# Mutating a nanobody against Elongin-B

The target is Elongin-B: MDVFLMIRRKKLTIFTDAKDTTTVLELKKMIEGILKVPPASQMLFNKDSQLMEDETTLAEYGLTSATAKAQCPAPIGLALRKDNGEFEALDLTPYSSPPDLPDVMKSQETNGQEQMDQH

The starting nanobody, numbered sequentially rather than by an antibody scheme: QVQLQESGGGLVQAGGSLRLSCAASGTSGSINSMGWYRQAPGKERELVASIWSGGDTNYADSVKGRFTISRDNAKNTVYLQMNSLKPEDTAVYYCAVLEVRRGEVITVRRYWGQGTQVTVSS

Predicted starting complex, target first:
Amino acid sequence: MDVFLMIRRKKLTIFTDAKDTTTVLELKKMIEGILKVPPASQMLFNKDSQLMEDETTLAEYGLTSATAKAQCPAPIGLALRKDNGEFEALDLTPYSSPPDLPDVMKSQETNGQEQMDQH
Amino acid sequence: QVQLQESGGGLVQAGGSLRLSCAASGTSGSINSMGWYRQAPGKERELVASIWSGGDTNYADSVKGRFTISRDNAKNTVYLQMNSLKPEDTAVYYCAVLEVRRGEVITVRRYWGQGTQVTVSS
Repeated sequence: MDVFLMIRRKKLTIFTDAKDTTTVLELKKMIEGILKVPPASQMLFNKDSQLMEDETTLAEYGLTSATAKAQCPAPIGLALRKDNGEFEALDLTPYSSPPDLPDVMKSQETNGQEQMDQH
Repeated sequence: QVQLQESGGGLVQAGGSLRLSCAASGTSGSINSMGWYRQAPGKERELVASIWSGGDTNYADSVKGRFTISRDNAKNTVYLQMNSLKPEDTAVYYCAVLEVRRGEVITVRRYWGQGTQVTVSS
């Protein structure tokens, strides 16, 4: 089942879709392709600030099509490893004006799902 | 509006081989990863293999050693070489790509092909 995520680190925002069966490691590999940071240098946190483990699926962290929708994506926090080898503090400070959803998440595209958006 | 054109499916006897290909066009961003999923009747769609732009690959345990994924970045085309096919490999195979668009935020969007049937007879 499709889930939609808003991955945040400081001022960085990544909007993406995934499957509820996607592992956390697969998500980190996607982030590696974007930020050029290996998965071992990434920590991901769900909305409850739980550290998300590489071998665990998004569904096991309660990310479902009902809780992670295209028009209301689930927040995921990202912290990166610093040059000294320690991880930076997770900046979970809510921003007062979240970024607008991209047009593609206003009109999601899914294959084989009950809902189809065209954009 | 990424468009995906799949080819290479068909009927094959157990122990045989097939090569799937999928060409992506219409991208306005970069293709972060390309891959293949499959769905057998009455089962959920599952990842078969994926390959990231840097060349790293990932395989489902059930296909390791039998299937090989590769990509041609200049053509935005992904290939799946399927060897030693088993009846359990029978499924509709879907090409999938992740497009990354960089603007005021980064947007990652997954696109799916229409699927191609692979049938492995005993």

Every structure and outcome here comes from a computational prediction, with nothing measured at the bench.

## Val100 to Ala, Val108 to Ala, Arg109 to Lys

Problem: In which direction do these three CDR3 mutations push predicted binding?

Solution: Upward, and this mutant becomes the working design. Ala108 gives up valine's contact with target Met30 but keeps its backbone hydrogen bond to Phe15 and adds others to Thr16 and Asp17. Ala100 still touches target Ile34, while position 109 trades target Val104 for Gln108. As the pose shifts, binder Asn32 reaches target Met30, and binder Asp56 forms a salt bridge with target Lys29. A smaller residue at 108 may let the backbones settle together, though no mutation is isolated.

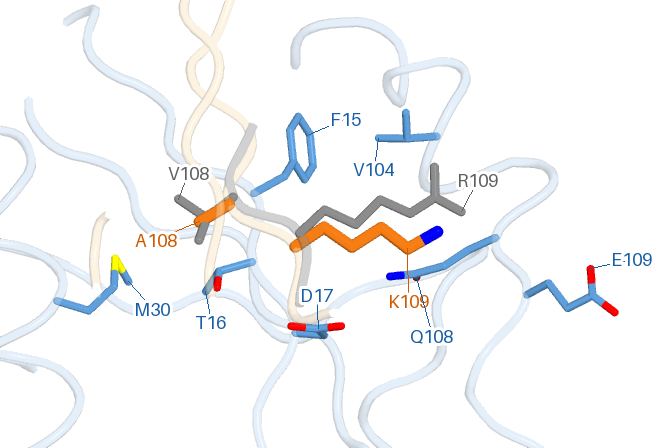
Val108 to Ala and Arg109 to Lys near target Phe15, Thr16, Asp17 and Gln108, with old side chains gray, new ones orange and target residues blue. Here and below, any dashes link polar atoms that lie close in one sampled model; the text goes by what most predictions agree on, which may be fewer bonds.

## Leu98 to Phe, Arg102 to Leu, Val105 to Asp

Problem: Which way does modelled binding move with this trio?

Solution: Sharply downward, with no reliable pose. In the working design, Leu98 touches target Met30, Arg102 hydrogen-bonds to the backbone of target Ile34, and Val105 rests against target Thr13, Phe15 and Pro99. Placing a charge on that largely nonpolar patch could be costly, as could losing arginine's bond.

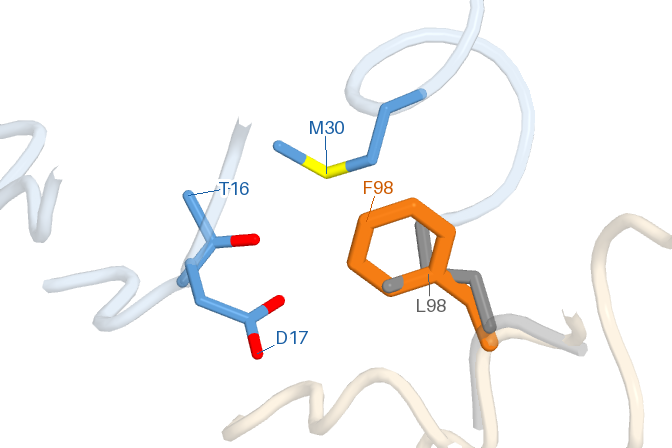
Leu98 to Phe, overlaid on the earlier pose, near target Thr16, Asp17 and Met30.

## Leu98 to Pro, Arg101 to Ile

Problem: What does this pair do to predicted affinity?

Solution: It lowers it greatly, and no convincing complex emerges. Binder Arg101 has no steady target contact to lose, whereas Leu98 lies against target Met30. Proline restricts the backbone and may distort the base of CDR3, although either mutation could contribute.

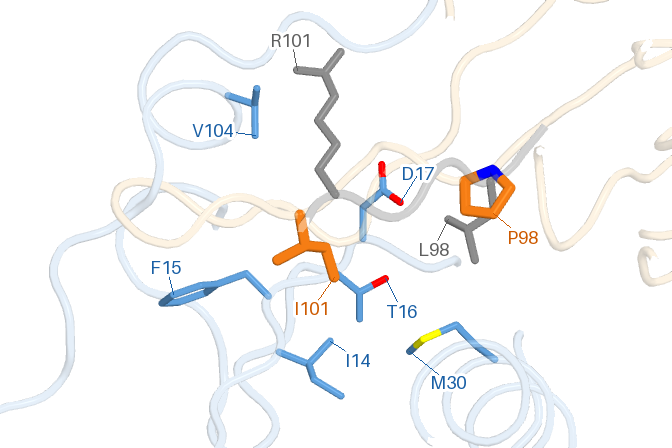
Leu98 to Pro and Arg101 to Ile, overlaid on the earlier pose, with target Thr16, Met30 and Val104.

## Ala108 to Pro

Problem: Is the Ala108 to Pro mutant expected to keep, gain or lose binding?

Solution: It is expected to lose a great deal, and its placement becomes uncertain. Binder Ala108 hydrogen-bonds through its backbone to target Phe15, Thr16 and Asp17. Proline has no amide hydrogen to donate, so it probably breaks this strand pairing.

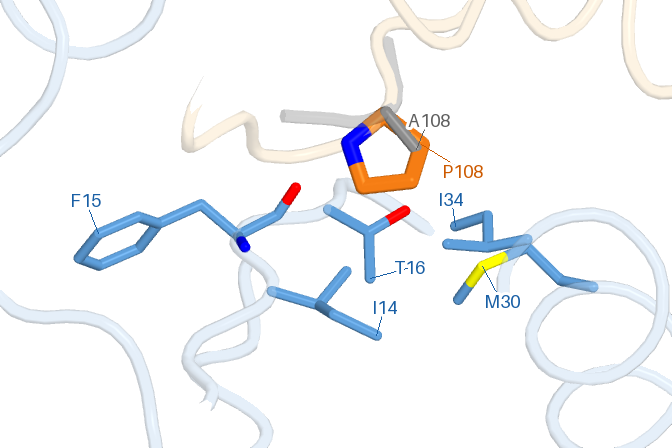
Ala108 to Pro, overlaid on the earlier pose, beside target Phe15 and Thr16.

## Asn32 to Phe, Ala108 to Thr

Problem: Where do these two mutations push computed binding?

Solution: Far downward, leaving no trustworthy pose. Binder Asn32, in CDR1, hydrogen-bonds to the backbone of target Met30, which a phenylalanine side chain cannot do. Threonine's branch may also crowd the strand pairing at binder position 108.

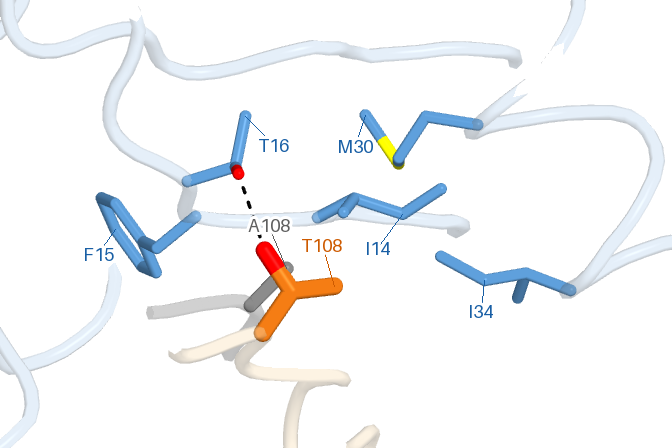
Ala108 to Thr among target Phe15, Thr16, Met30 and Ile34.

## Ile106 to Gln

Problem: Which direction does predicted binding move with Ile106 to Gln?

Solution: Steeply downward, and the nanobody cannot be placed with confidence. Binder Ile106 pairs its backbone with target Thr13 and Phe15 while its side chain nestles against Ile14 and Ile34. Glutamine's polar amide is probably a poor match for those hydrophobic neighbours.

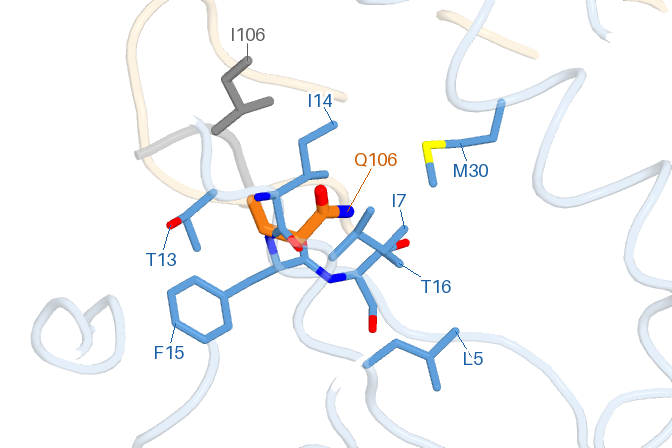
Ile106 to Gln, overlaid on the earlier pose, near target Thr13, Ile14 and Phe15.

## Arg101 to Phe, Arg102 to His, Val105 to Ile

Problem: What do these mutations do to modelled affinity?

Solution: They lower it considerably. Binder position 101 still lacks a steady partner, and Ile105 keeps valine's contacts. His102 touches target Ile34 but loses arginine's hydrogen bond to its backbone. The pose also shifts, separating binder Asp56 from target Lys29. The lost polar contacts may account for the drop.

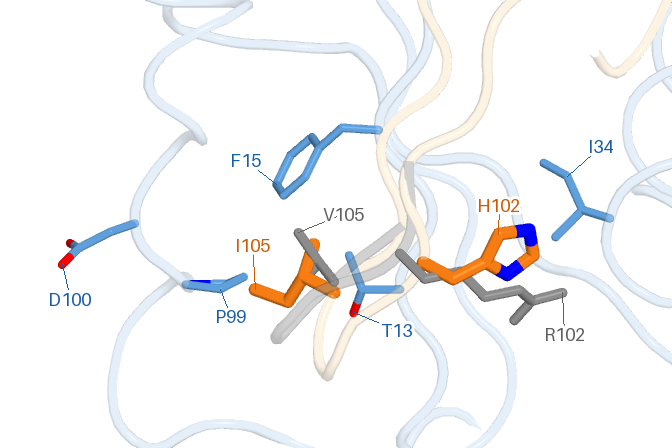
Val105 to Ile and Arg102 to His with target Thr13, Phe15, Ile34 and Pro99.

## Leu98 to Arg, Ala100 to Val

Problem: Should we expect this mutant to keep, gain or lose binding?

Solution: It is predicted to gain, and both mutations enter the working design. Arg98 retains leucine's contact with target Met30, adds hydrogen bonds to Thr16 and the Asp17 backbone, and forms a salt bridge with Asp17. The restored Val100 touches target Ile34, just as alanine does. In the shifted pose, binder Arg110 bonds to the backbone of target Ala18 but nears the like-charged Lys19. Arginine's long stem and charged tip plausibly suit position 98, though valine may share the credit.

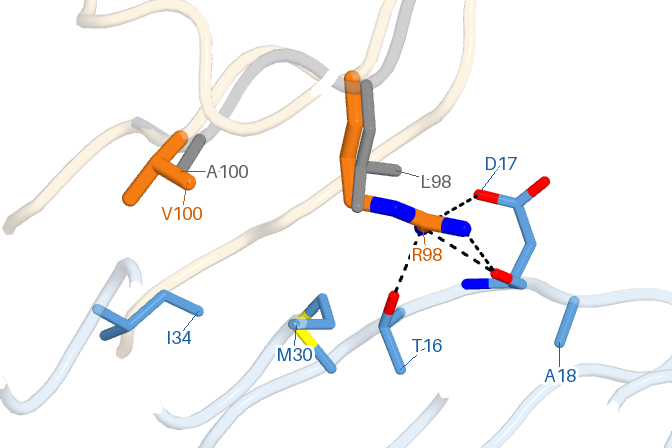
Leu98 to Arg and Ala100 to Val with target Thr16, Asp17, Met30 and Ile34.

## Ala108 to Ile

Problem: In which direction does Ala108 to Ile push predicted binding?

Solution: Strongly downward. Isoleucine keeps the backbone bond to target Phe15 and adds packing against Ile14, Thr16, Met30 and Ile34. However, binder Arg98 loses its hydrogen bonds and salt bridge at target Thr16 and Asp17. The extra bulk seems to displace interactions worth more than the new packing.

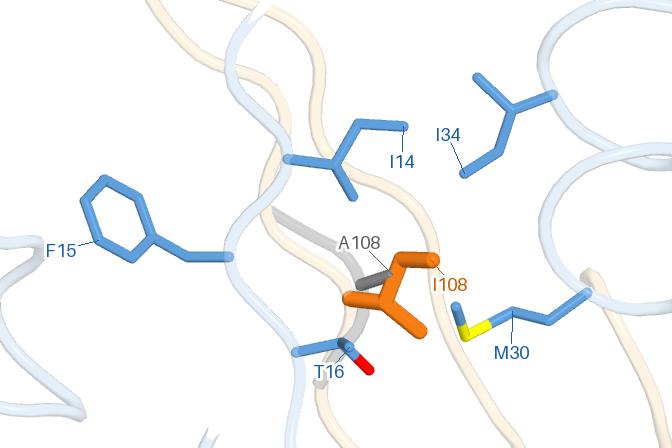
Ala108 to Ile among target Ile14, Thr16, Met30 and Ile34.

## Trp52 to Glu, Arg102 to Leu, Ile106 to Tyr

Problem: Which way does computed binding move with these three?

Solution: A long way down. Binder Trp52 leans on target Lys29 and Met30, whereas glutamate only grazes Gly33. Leu102 loses arginine's hold on target Ile34. Tyr106 preserves the strand pairing and reaches target Leu12, but the pose shifts. A weaker grip on the target helix is a likely contributor.

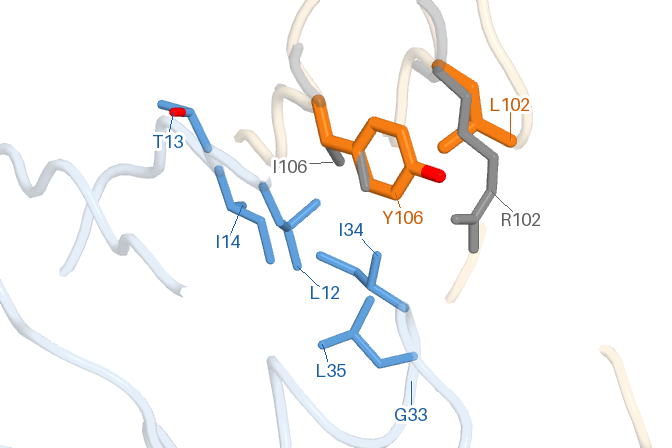
Ile106 to Tyr and Arg102 to Leu near target Leu12, Ile14 and Ile34.

## Asn32 to Arg

Problem: What does Asn32 to Arg do to predicted affinity?

Solution: It lowers it sharply. Asparagine touches target Met30 and bonds to its backbone, while arginine bonds to the backbone of Gly33 instead. The nanobody shifts, and its Asp56 loses the salt bridge to target Lys29. The longer side chain apparently fits poorly against this helix.

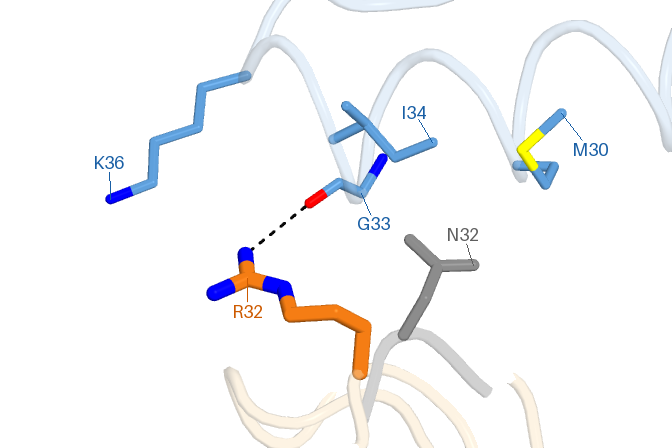
Asn32 to Arg beside target Met30 and Gly33.

## Arg98 to Lys, Ala108 to Arg, Tyr111 to Arg

Problem: Is this triple mutant expected to keep, gain or lose binding?

Solution: A large loss is expected. Lys98 keeps the salt bridge to target Asp17 but lacks arginine's hydrogen bonds and Met30 contact. Arg108 presses against target Thr16, Met30 and Ile34, while position 111 only brushes target Val104 either way. The pose moves, costing binder Asn32 and Arg110 hydrogen bonds. Crowding at 108 and lysine's simpler tip may both matter.

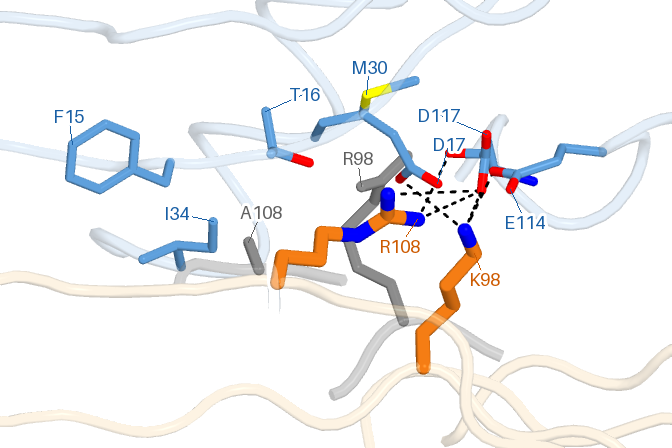
Ala108 to Arg and Arg98 to Lys with target Thr16, Asp17, Met30 and Ile34.

## Ile106 to Trp, Tyr111 to Leu

Problem: Where does this pair push modelled binding?

Solution: Far downward. Trp106 keeps isoleucine's contacts and adds target Leu12 and Leu35, while Leu111 loses a faint touch on target Val104. In the altered pose, binder Asn32 bonds to target Gly33 instead of Met30, and the binder's Asp56 salt bridge disappears. The large ring may wedge the nanobody out of position.

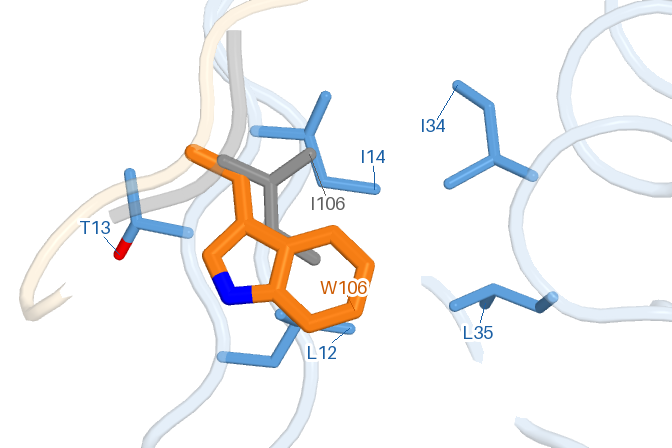
Ile106 to Trp among target Leu12, Ile14, Ile34 and Leu35.

## Asn32 to Asp, Asp56 to Gln

Problem: Which direction does predicted binding move with these two?

Solution: Downward, though less steeply. Asp32 loses the bond to target Met30 and only skims Gly33 and Ile34, perhaps because aspartate cannot donate a hydrogen bond as asparagine does. Gln56 escapes repulsion from target Glu32 but forfeits the Lys29 salt bridge. With the pose shifted, binder Arg98 also loses its bonds to target Asp17.

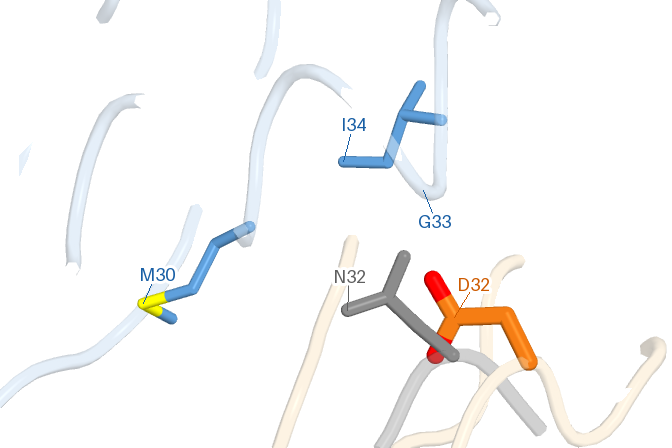
Asn32 to Asp near target Met30, Gly33 and Ile34.

## Asn58 to Gly

Problem: What does Asn58 to Gly do to computed affinity?

Solution: It raises it, and the mutation joins the working design. Binder Asn58, in CDR2, hydrogen-bonds to target Glu26, whereas glycine makes no lasting contact. The contacts do not explain this gain.

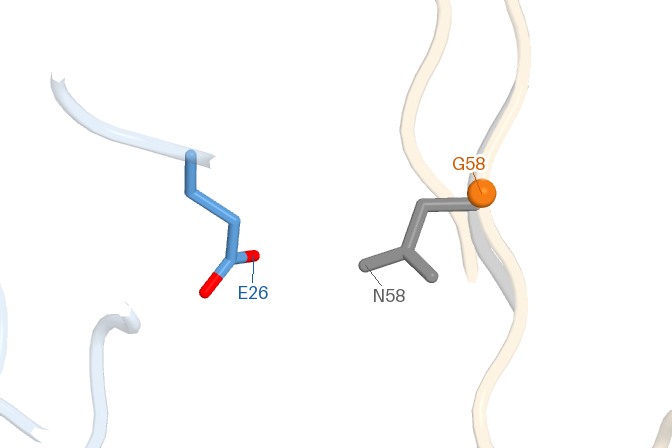
Asn58 to Gly beside target Glu26.

## What Elongin-B wants from a binder

The best design carries Asn58 to Gly, Leu98 to Arg, Val108 to Ala and Arg109 to Lys. It has a confidently modelled interface and is predicted to bind far better than the start.

Its sequence: QVQLQESGGGLVQAGGSLRLSCAASGTSGSINSMGWYRQAPGKERELVASIWSGGDTGYADSVKGRFTISRDNAKNTVYLQMNSLKPEDTAVYYCAVREVRRGEVITAKRYWGQGTQVTVSS

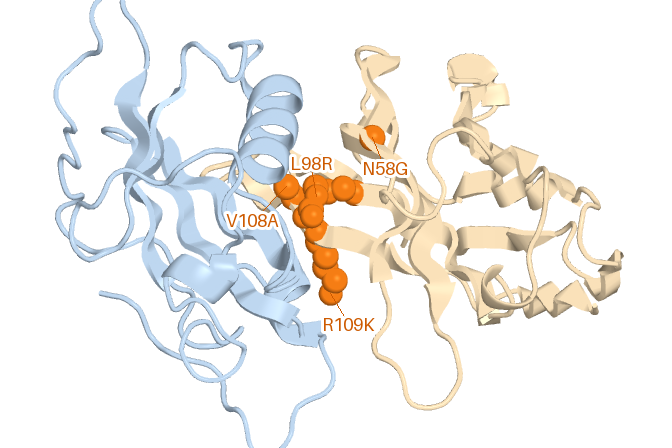
The final complex, with the target pale blue, the binder pale orange and side chains that differ from the start as orange spheres.

The predictions favor a CDR3 that pairs with the target strand through the backbones of positions 106 and 108. Position 106 does best with a medium hydrophobic side chain, isoleucine, and 108 with a small one, alanine. Binder Val100 and Val105 cover nearby nonpolar surfaces, Arg98 and Arg110 meet the charge of target Asp17, and Lys109 hydrogen-bonds to target Val104 and Ser107.

Along the target helix, they favor a compact hydrogen-bond donor at binder position 32. Aromatic Trp52 and long, polar Arg102 also look worth keeping, although both are only changed alongside other residues.

They disfavor proline or bulk at binder position 108, glutamine at 106 and arginine at 32. Mutants with large aromatics at 106 also fare badly, though each carries other changes. Extra packing repeatedly fails to pay when it comes with the loss of neighbouring hydrogen bonds and salt bridges.